The target is a bacterial protein containing a glyoxalase/fosfomycin resistance/dioxygenase domain, and the binder is a nanobody (VHH). Residues are numbered sequentially along each chain shown, rather than by an antibody numbering scheme.

Target sequence: MEQVLAVRPFVPAKDFEVSKRFYQALGFRISLENAEIAAMKLGGFGFILQNYYVEEWAGNFMMQLMVRDLDAWWRDTDPDKLAADFGTRPARAPAMQPWGLRVGYIVDPSGVLWHVAEAAF

Starting nanobody sequence: QVQLQESGGGLVQPGGSLRLSCIASGRTFGIFAVGWFRQVPGKERTFVSGILWNGGITYYVNSVKGRFTISRDRAKNTVYLQMNSLKPEDTAVYYCAANLYNEPDIYWGQGTQVTVSS

The two are predicted to dock like this:
């Protein structure tokens, strides 16, 4: 169906301004914003950052960023520095997971867990 | 919060078979995946096989495809690794590993020795 132009999740933000800066530091750009939402873009992909937060929902919210070369991406992005700069929970460096995918983990300022994953073998 | 206990290792001749078991206890409700890694002295642990807990989708490293089969029995909180056509290169300590939903940590068992030699 060529009528579909995008599918975008609404990602919670405990502190909307802090979360915007976090995702900009992670490499996203804002293509549209107002007091309630910011459209976050990276390449041809994106999500909506929303100025709305429920702790239990944010804690059970996960995103996946698939990359071609996880070691290079991790080195270039420096998630340990990102976590320190924003005071988030620590990043976890790439490691093989029990389901056969290499994954590094980043937690955003609202508790949203990101799997940064390398393409499957 | 999850404890893993392996069993089933031992000494076997080339071409033989062993079945490893991994029993999970504790907060098993949230398990996402369980897998097997192996380690030869002086080297890093390497992935062998894994299984998604709910859907049962399986993964294998190329060197064991067709020889090893992973399975699980959710009622017993147990994962099995059936190892057939064993080679000396399969000699290692085998570790069970588990990952929970919404949690980056991997939980490890103590390991069980598998030795393949004449």
């Amino acid at each position: 169906m060529e009528q579909v132009l995008a599918v975008r999740p609404f990602v919670p933000a405990k502190d909307f301004e802090v979360s915007k800066r976090f995702y900009q530091a992670l490499g996203f750009r804002i293509s549209l914003e107002n007091a309630e939402i910011a459209a976050m873009k990276l390449g041809g992909f994106g999500f909506i950052l929303q100025n709305y937060y429920v702790e239990e929902w944010a804690g059970n919210f996960m995103m996946q960023l698939m990359v071609r070369d996880l070691d290079a991406w991790w080195r270039d992005t420096d998630p340990d520095k990102l976590a320190a700069d924003f005071g988030t929970r620590p990043a976890r460096a790439p490691a093989m997971q029990p389901w056969g995918l290499r994954v590094g983990y980043i937690v955003d300022p609202s508790g949203v867990l990101w799997h940064v994953a390398e393409a499957a073998f | 919060q999850v404890q893993l206990q392996e069993s089933g290792g031992g000494l076997v001749q080339p071409g033989g078979s062993l079945r490893l078991s991994c029993i999970a206890s504790g907060r098993t409700f949230g398990i996402f995946a369980v897998g097997w890694f192996r380690q030869v002295p002086g080297k890093e642990r390497t992935f062998v096989s894994g299984i998604l807990w709910n859907g049962g989708i399986t993964y294998y490293v190329n060197s064991v495809k067709g020889r090893f089969t992973i399975s699980r029995d959710r009622a017993k909180n147990t994962v099995y690794l059936q190892m057939n056509s064993l080679k000396p290169e399969d000699t290692a300590v085998y570790y069970c590993a588990a990952n929970l939903y919404n949690e980056p940590d991997i939980y490890w068992g103590q390991g069980t020795q598998v030795t393949v030699s004449s």

The binding site combines strands bearing Met62, Met96, Tyr105 and Leu113 with loops bearing Arg92, Pro98 and Trp99. In the starting complex, side chains from all three nanobody complementarity-determining regions (CDRs) and the framework gather around the target's Pro98 and Trp99, while CDR3 also reaches its Asn60, Met62, Arg92 and Tyr105.

All structures and effects on binding described here are computational predictions, not measurements. Each trial mutates the parent sequence, meaning the best design so far, and is compared with it.

## Trial 1: N99L

The CDR3 mutation N99L is disfavored by the calculation. The parent's Asn99 lies against the target's Pro98 and Trp99, whereas the leucine variant cannot be placed on the target with confidence. Although leucine might seem suited to such nonpolar neighbors, the position may need a polar group or the flat shape of asparagine's amide.

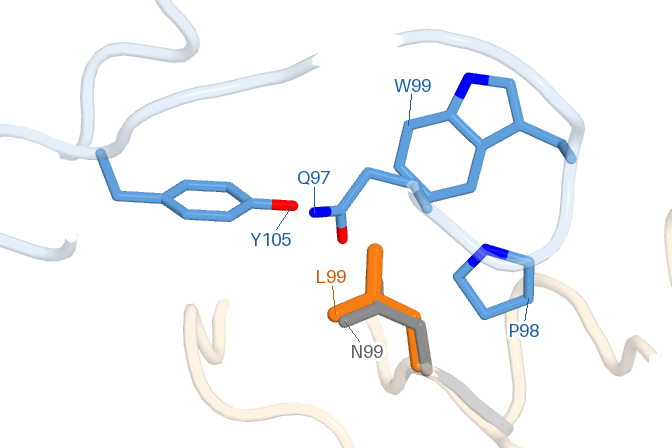
N99L beside target Gln97, Pro98, Trp99 and Tyr105, with the old side chain in gray, the new one in orange and target residues in blue. Throughout, dashed lines are the polar contacts of just the one model drawn; the discussion ignores those that don't recur across predictions.

## Trial 2: G50A

G50A, in CDR2, underperforms in silico. The nanobody's Gly50 only grazes the target's Pro98, and adding a methyl group leaves no reliable model of the complex. A glycine with little contact may still be valuable for the room it leaves.

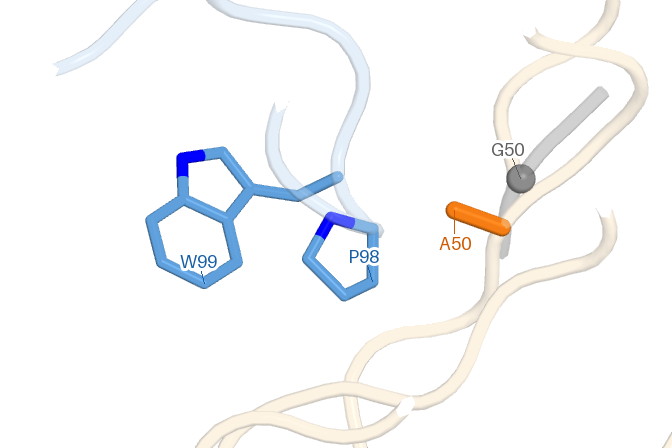
G50A near target Pro98 and Trp99.

## Trial 3: G35I

The calculation disfavors G35I in CDR1. The nanobody's Gly35 also lies at the fringe of the target's Pro98, and with isoleucine here the binding mode becomes uncertain. The branched side chain probably takes up space needed by the target loop or by neighboring nanobody residues.

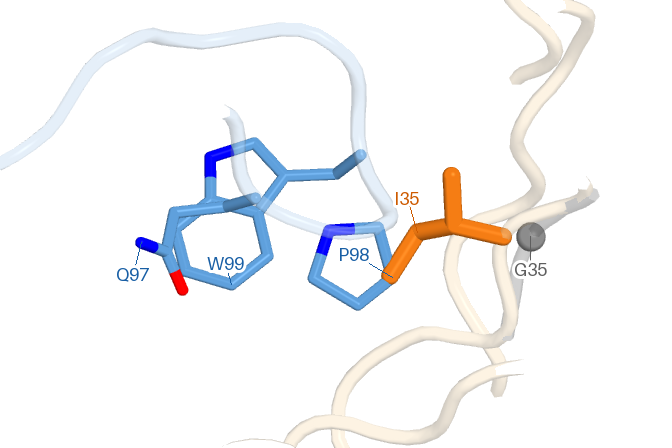
G35I overlaid on the parent's pose, with target Gln97, Pro98 and Trp99.

## Trial 4: P104K

With P104K in CDR3, the nanobody underperforms in silico. Its Pro104 rests against the target's Arg92 and Tyr105, but the lysine variant has no well-defined orientation. Lysine removes a ring that restrains the backbone and brings a positive charge near an arginine, either of which could be costly.

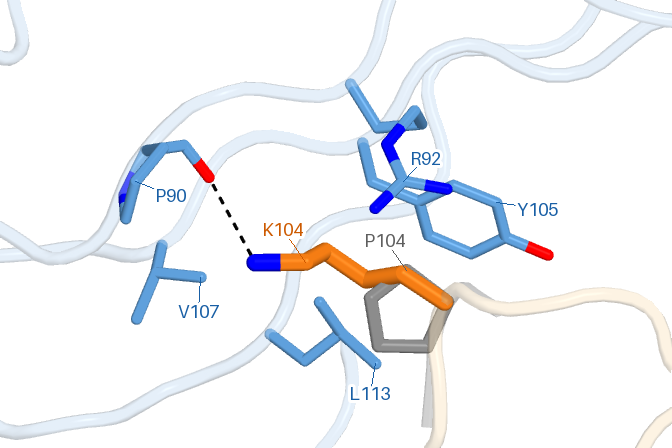
P104K among target Pro90, Arg92, Tyr105, Val107 and Leu113.

## Trial 5: G35R

G35R, in CDR1, is disfavored by the calculation. In place of glycine's marginal contact with the target's Pro98, arginine gives no dependable complex. Since both a nonpolar and a charged replacement fare poorly, size is the likelier problem.

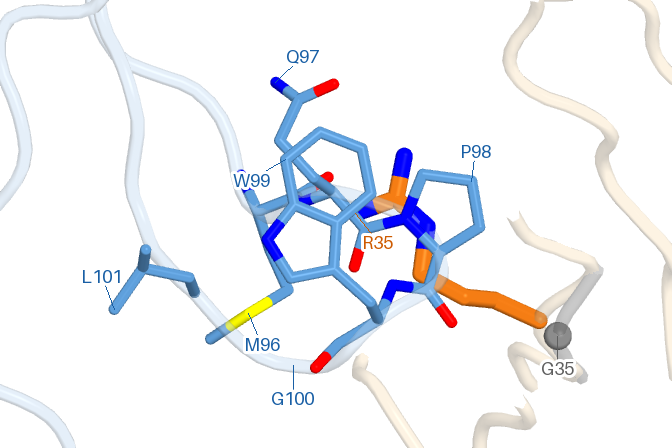
G35R overlaid on the parent's pose, with the target segment from Met96 to Leu101.

## Trial 6: D105W

The CDR3 variant D105W underperforms its parent in silico. The nanobody's Asp105 forms a salt bridge with the target's Arg92, and the tryptophan variant lacks a convincing pose. An indole ring can stack against arginine, but here it apparently cannot substitute for the pairing of opposite charges.

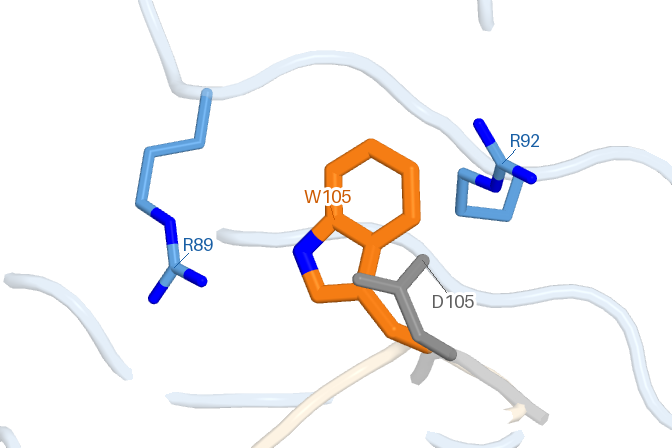
D105W near target Arg89 and Arg92.

## Trial 7: L52V

L52V, in CDR2, performs about as well as the parent in silico. The nanobody's Leu52 packs against the target's Trp99, which the shorter valine scarcely reaches. This particular contact therefore seems to contribute little to predicted binding. With no gain, leucine is retained.

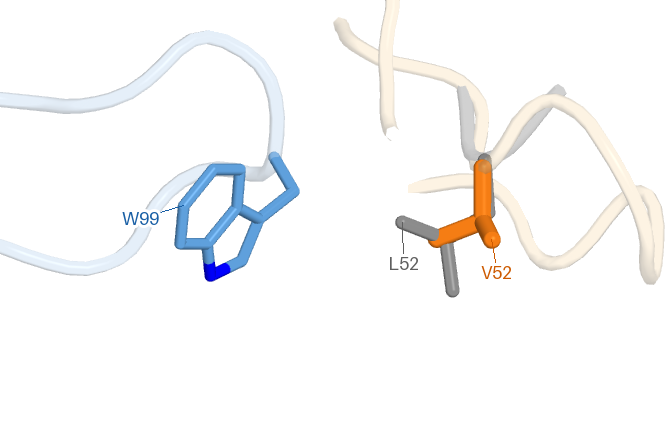
L52V beside target Trp99.

## Trial 8: A33S/I106T

The calculation disfavors A33S/I106T, which alters CDR1 and CDR3 together. In the parent, Ala33 contacts the target's Pro98 and Trp99, and Ile106 contacts its Gln97 and Pro98. The double mutant yields no trustworthy pose. Both mutations introduce hydroxyl groups into largely nonpolar packing, a plausible penalty, but their effects cannot be separated.

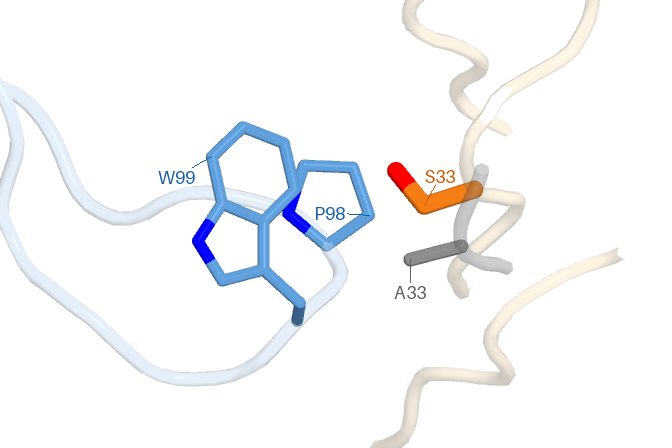
The A33S mutation of this pair, beside target Pro98 and Trp99.

## Trial 9: Y59W

Y59W, in CDR2, is essentially neutral in the calculation. Tryptophan packs against the target's Trp99, as tyrosine did. Elsewhere, the nanobody's Phe47 and Leu52 lose their packing on that residue, and its Asn102 no longer packs against the target's Asn60. The larger ring brings no net advantage, so the starting sequence remains the parent.

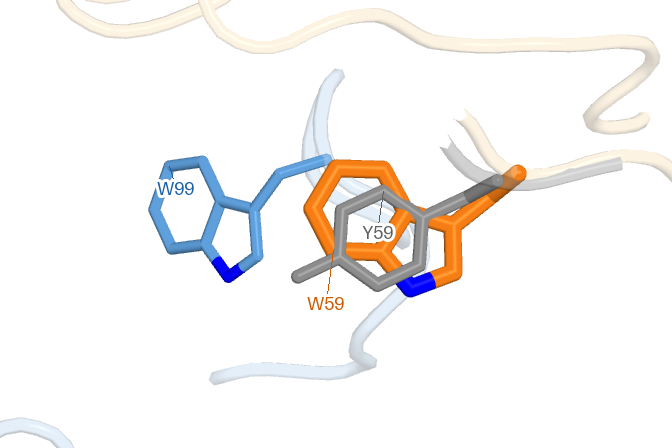
Y59W beside target Trp99.

## Trial 10: N102G/E103G

N102G/E103G, in CDR3, outperforms the parent in silico. The nanobody's Asn102 had hydrogen-bonded to the target's Asn60 and packed against Asn60 and Met62, while Glu103 only brushed the target's Leu113. Now Gly102 lightly touches target Met62 and Leu113, and Gly103 lightly touches target Tyr105.

The direct contacts, which are weaker, do not explain the gain. The glycines may let CDR3 settle more comfortably, or removing a charge near leucine may help. Neither mutation can be credited alone, and both enter the parent sequence.

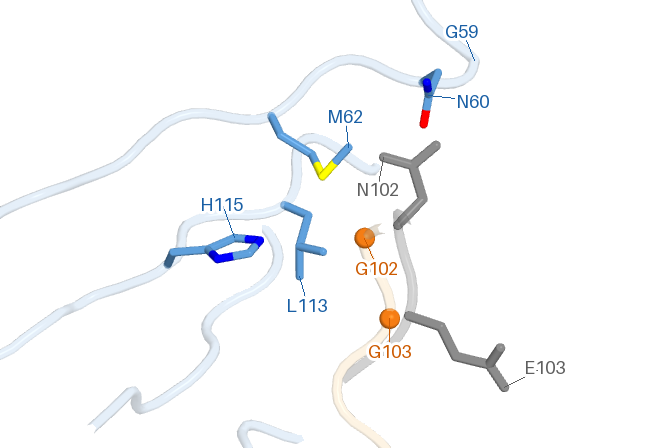
N102G/E103G with target Gly59, Asn60, Met62, Leu113 and His115.

## Trial 11: G103L/D105V

G103L/D105V, also in CDR3, is disfavored by the calculation. Leucine at nanobody position 103 finds no consistent partner, where glycine had grazed the target's Tyr105. Valine at position 105 gives up the salt bridge and makes only marginal contact with the target's Arg92. The lost charge pair is a likely cause, consistent with D105W, though the loss of glycine may contribute.

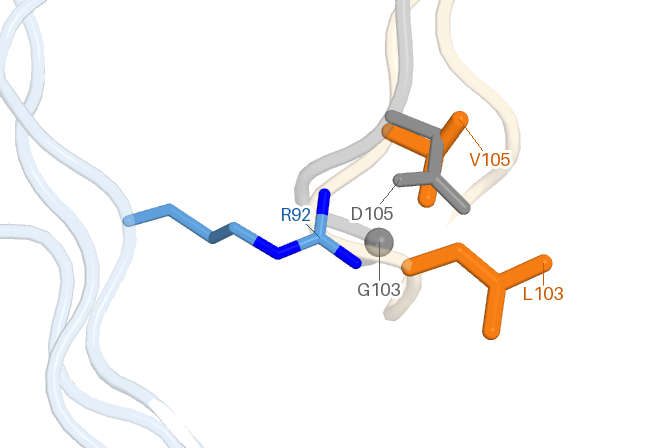
G103L/D105V near target Arg92.

## Trial 12: D105Y

D105Y in CDR3 underperforms by a wide margin in silico. The parent's salt bridge to the target's Arg92 is no longer possible, and no credible pose emerges. Tyrosine can form hydrogen bonds but, like tryptophan and valine, is uncharged, which suggests that the negative charge is what this position supplies.

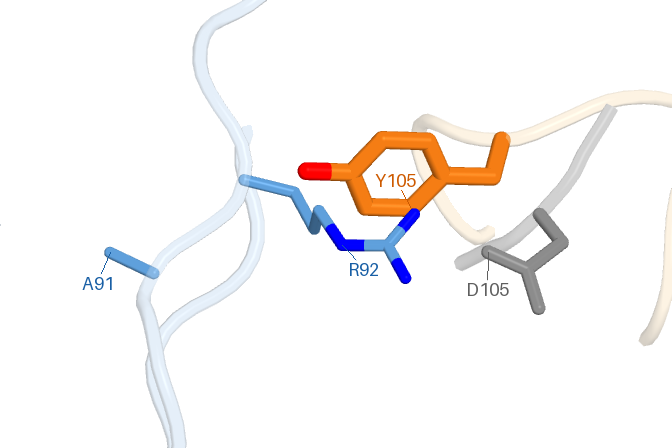
D105Y overlaid on the parent's pose, with target Ala91 and Arg92.

## Trial 13: A33L

The calculation strongly disfavors A33L in CDR1. The nanobody's Ala33 fits against the target's Pro98 and Trp99, whereas leucine leaves the complex poorly defined. Both side chains are nonpolar, so the likely difficulty is bulk in a space that a methyl group already fills.

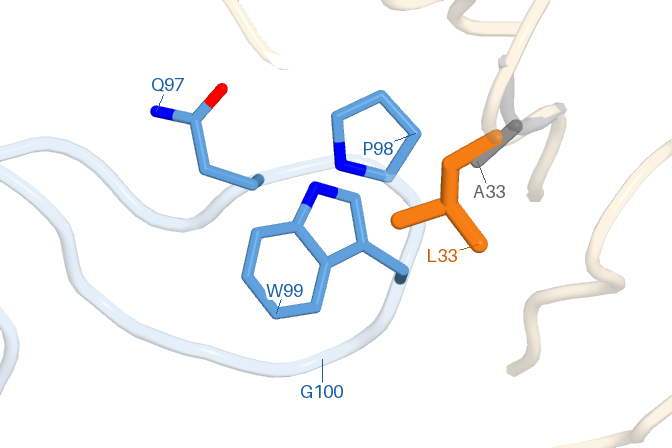
A33L overlaid on the parent's pose, with target Gln97, Pro98, Trp99 and Gly100.

## Trial 14: I106L

I106L, in CDR3, is favored by the calculation. Isoleucine contacted the target's Gln97 and Pro98, while leucine keeps only Pro98. Elsewhere, the backbone of the nanobody's Gly102 gains a hydrogen bond to the target's His115. Nanobody Phe47 shifts from target Trp99 to Pro98, as nanobody Phe37 and Asn99 lose their packing on that proline.

Moving the side-chain branch outward by one carbon appears to reseat the interface, so the benefit may arise away from the mutation itself. Leu106 is carried forward.

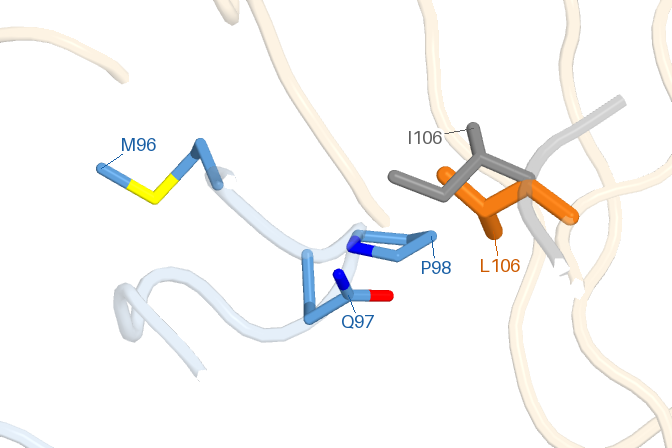
I106L beside target Met96, Gln97 and Pro98.

## Trial 15: L100K

The CDR3 mutation L100K outperforms the parent in silico. Neither leucine nor lysine makes persistent contact with the target, so contacts offer no explanation. Lysine may simply be better suited to a position facing solvent, or it may influence the loop's conformation. It joins the parent sequence.

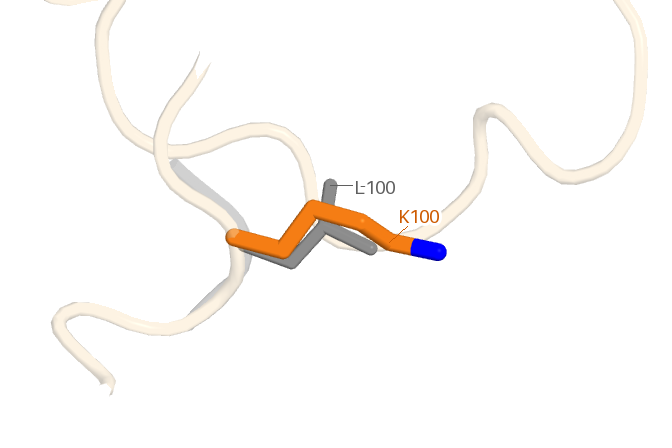
L100K, with no target residue close enough to be drawn.

## Trial 16: N99T

With N99T in CDR3, the design underperforms in silico. In the current parent, Asn99 packs against the target's Trp99; threonine keeps this contact and adds Pro98. Extra packing thus need not improve a design. As threonine is polar, this result and N99L together suggest that side-chain shape matters here, and not polarity alone.

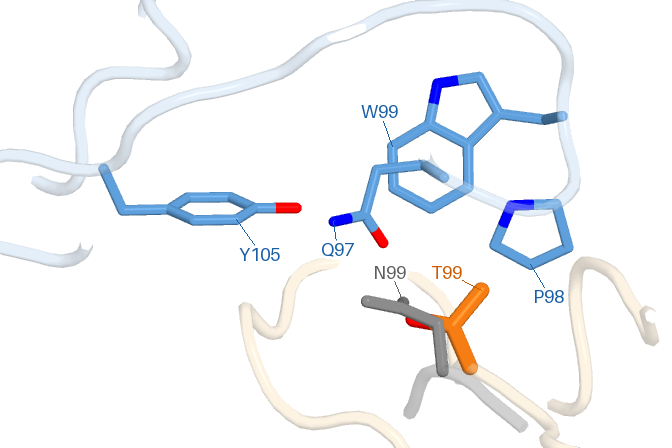
N99T beside target Gln97, Pro98, Trp99 and Tyr105.

## Trial 17: Y101F/P104I

Y101F/P104I, in CDR3, is disfavored by the calculation. The nanobody's Tyr101 had glanced off the target's Met62, and phenylalanine makes no lasting contact. Isoleucine preserves Pro104's packing on the target's Tyr105 and also reaches its Leu113, but the hydrogen bond from the nanobody's Gly102 backbone to target His115 disappears. Proline may hold the loop in position for that bond, although Y101F could share responsibility.

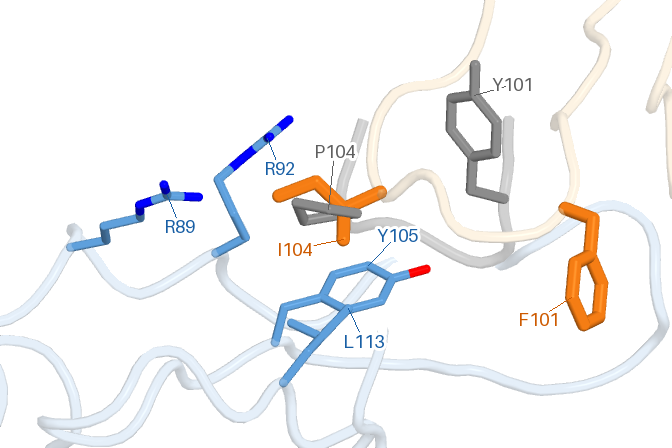
Y101F/P104I with target Arg89, Arg92, Tyr105 and Leu113.

## Trial 18: N99D

The calculation favors N99D in CDR3. Aspartate packs against the target's Trp99 just as asparagine did. Around it, nanobody Tyr59, Pro104 and Leu106 gain contacts with target Phe121, Arg92 and Trp99, respectively, while nanobody Phe37 loses target Met96 and Phe47 loses target Pro98.

Unlike leucine or threonine, aspartate retains asparagine's short, flat-ended polar shape. It forms no salt bridge with the target, so its charge may act indirectly, perhaps by organizing CDR3. Asp99 is adopted into the parent sequence.

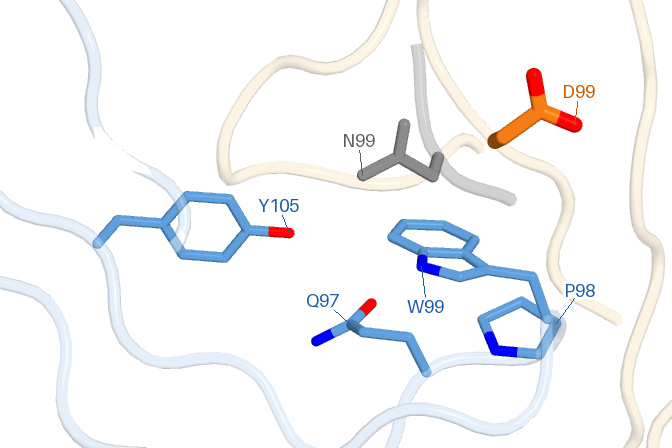
N99D beside target Gln97, Pro98, Trp99 and Tyr105.

## Trial 19: G35M

G35M, in CDR1, underperforms severely in silico. Glycine's light contact with the target's Pro98 gives way to a complex that cannot be confidently modeled. Even flexible, unbranched methionine fares poorly, which, alongside isoleucine and arginine, suggests there is no room for a large side chain.

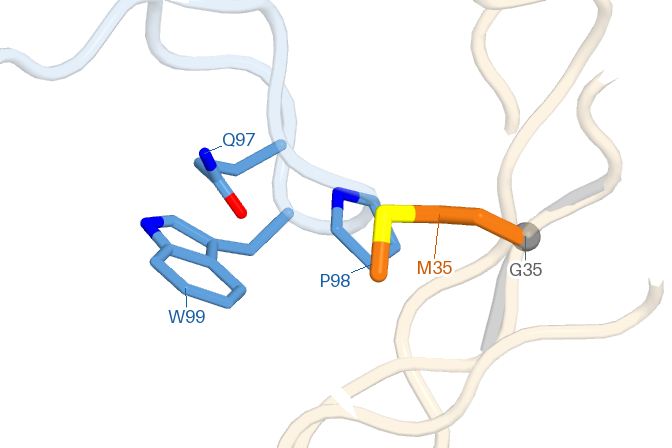
G35M overlaid on the parent's pose, with target Gln97, Pro98 and Trp99.

## The resulting design

The best design is N99D/L100K/N102G/E103G/I106L, with all its mutations in CDR3. It far outperforms the starting nanobody in silico, and its interface is predicted with confidence.

Final nanobody sequence: QVQLQESGGGLVQPGGSLRLSCIASGRTFGIFAVGWFRQVPGKERTFVSGILWNGGITYYVNSVKGRFTISRDRAKNTVYLQMNSLKPEDTAVYYCAADKYGGPDLYWGQGTQVTVSS

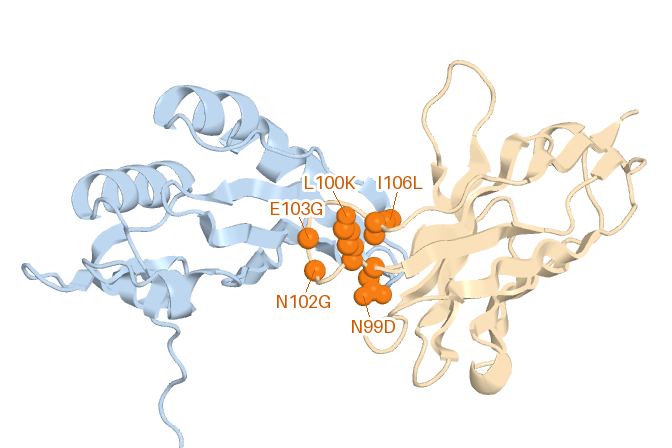
The whole final complex, with the target in pale blue, the nanobody in pale orange and side chains that differ from the start as orange spheres.

## What the target wants from a binder

The predictions favor a closely fitted, largely nonpolar cradle for the target's Pro98 and Trp99. Nanobody Ala33 and Leu106 contact both residues, Phe37 meets the proline, and Phe32, Leu52, Tyr59 and Asp99 surround the tryptophan. Nanobody Phe47 covers target Met96 and, with Tyr59, reaches target Phe121. Within this cradle, the calculations prefer alanine at position 33, glycine at 35 and 50, aspartate at 99 and leucine at 106. Positions 52 and 59 are more forgiving, accepting valine and tryptophan, respectively, without gain.

Beside the cradle, the predictions favor Asp105 to pair with the target's Arg92, and Pro104 to pack against its Arg92 and Tyr105. They also favor glycines at nanobody positions 102 and 103, tested together, with the Gly102 backbone hydrogen-bonding to target His115. Lysine is preferred to leucine at nanobody position 100, outside the contact surface.

The changes to avoid, by these predictions, are adding bulk at nanobody positions 33, 35 or 50, placing leucine or threonine at 99, putting lysine at 104, and removing the negative charge at 105. On this target, the calculations reward a good fit and a well-placed charge more than larger side chains or additional packing.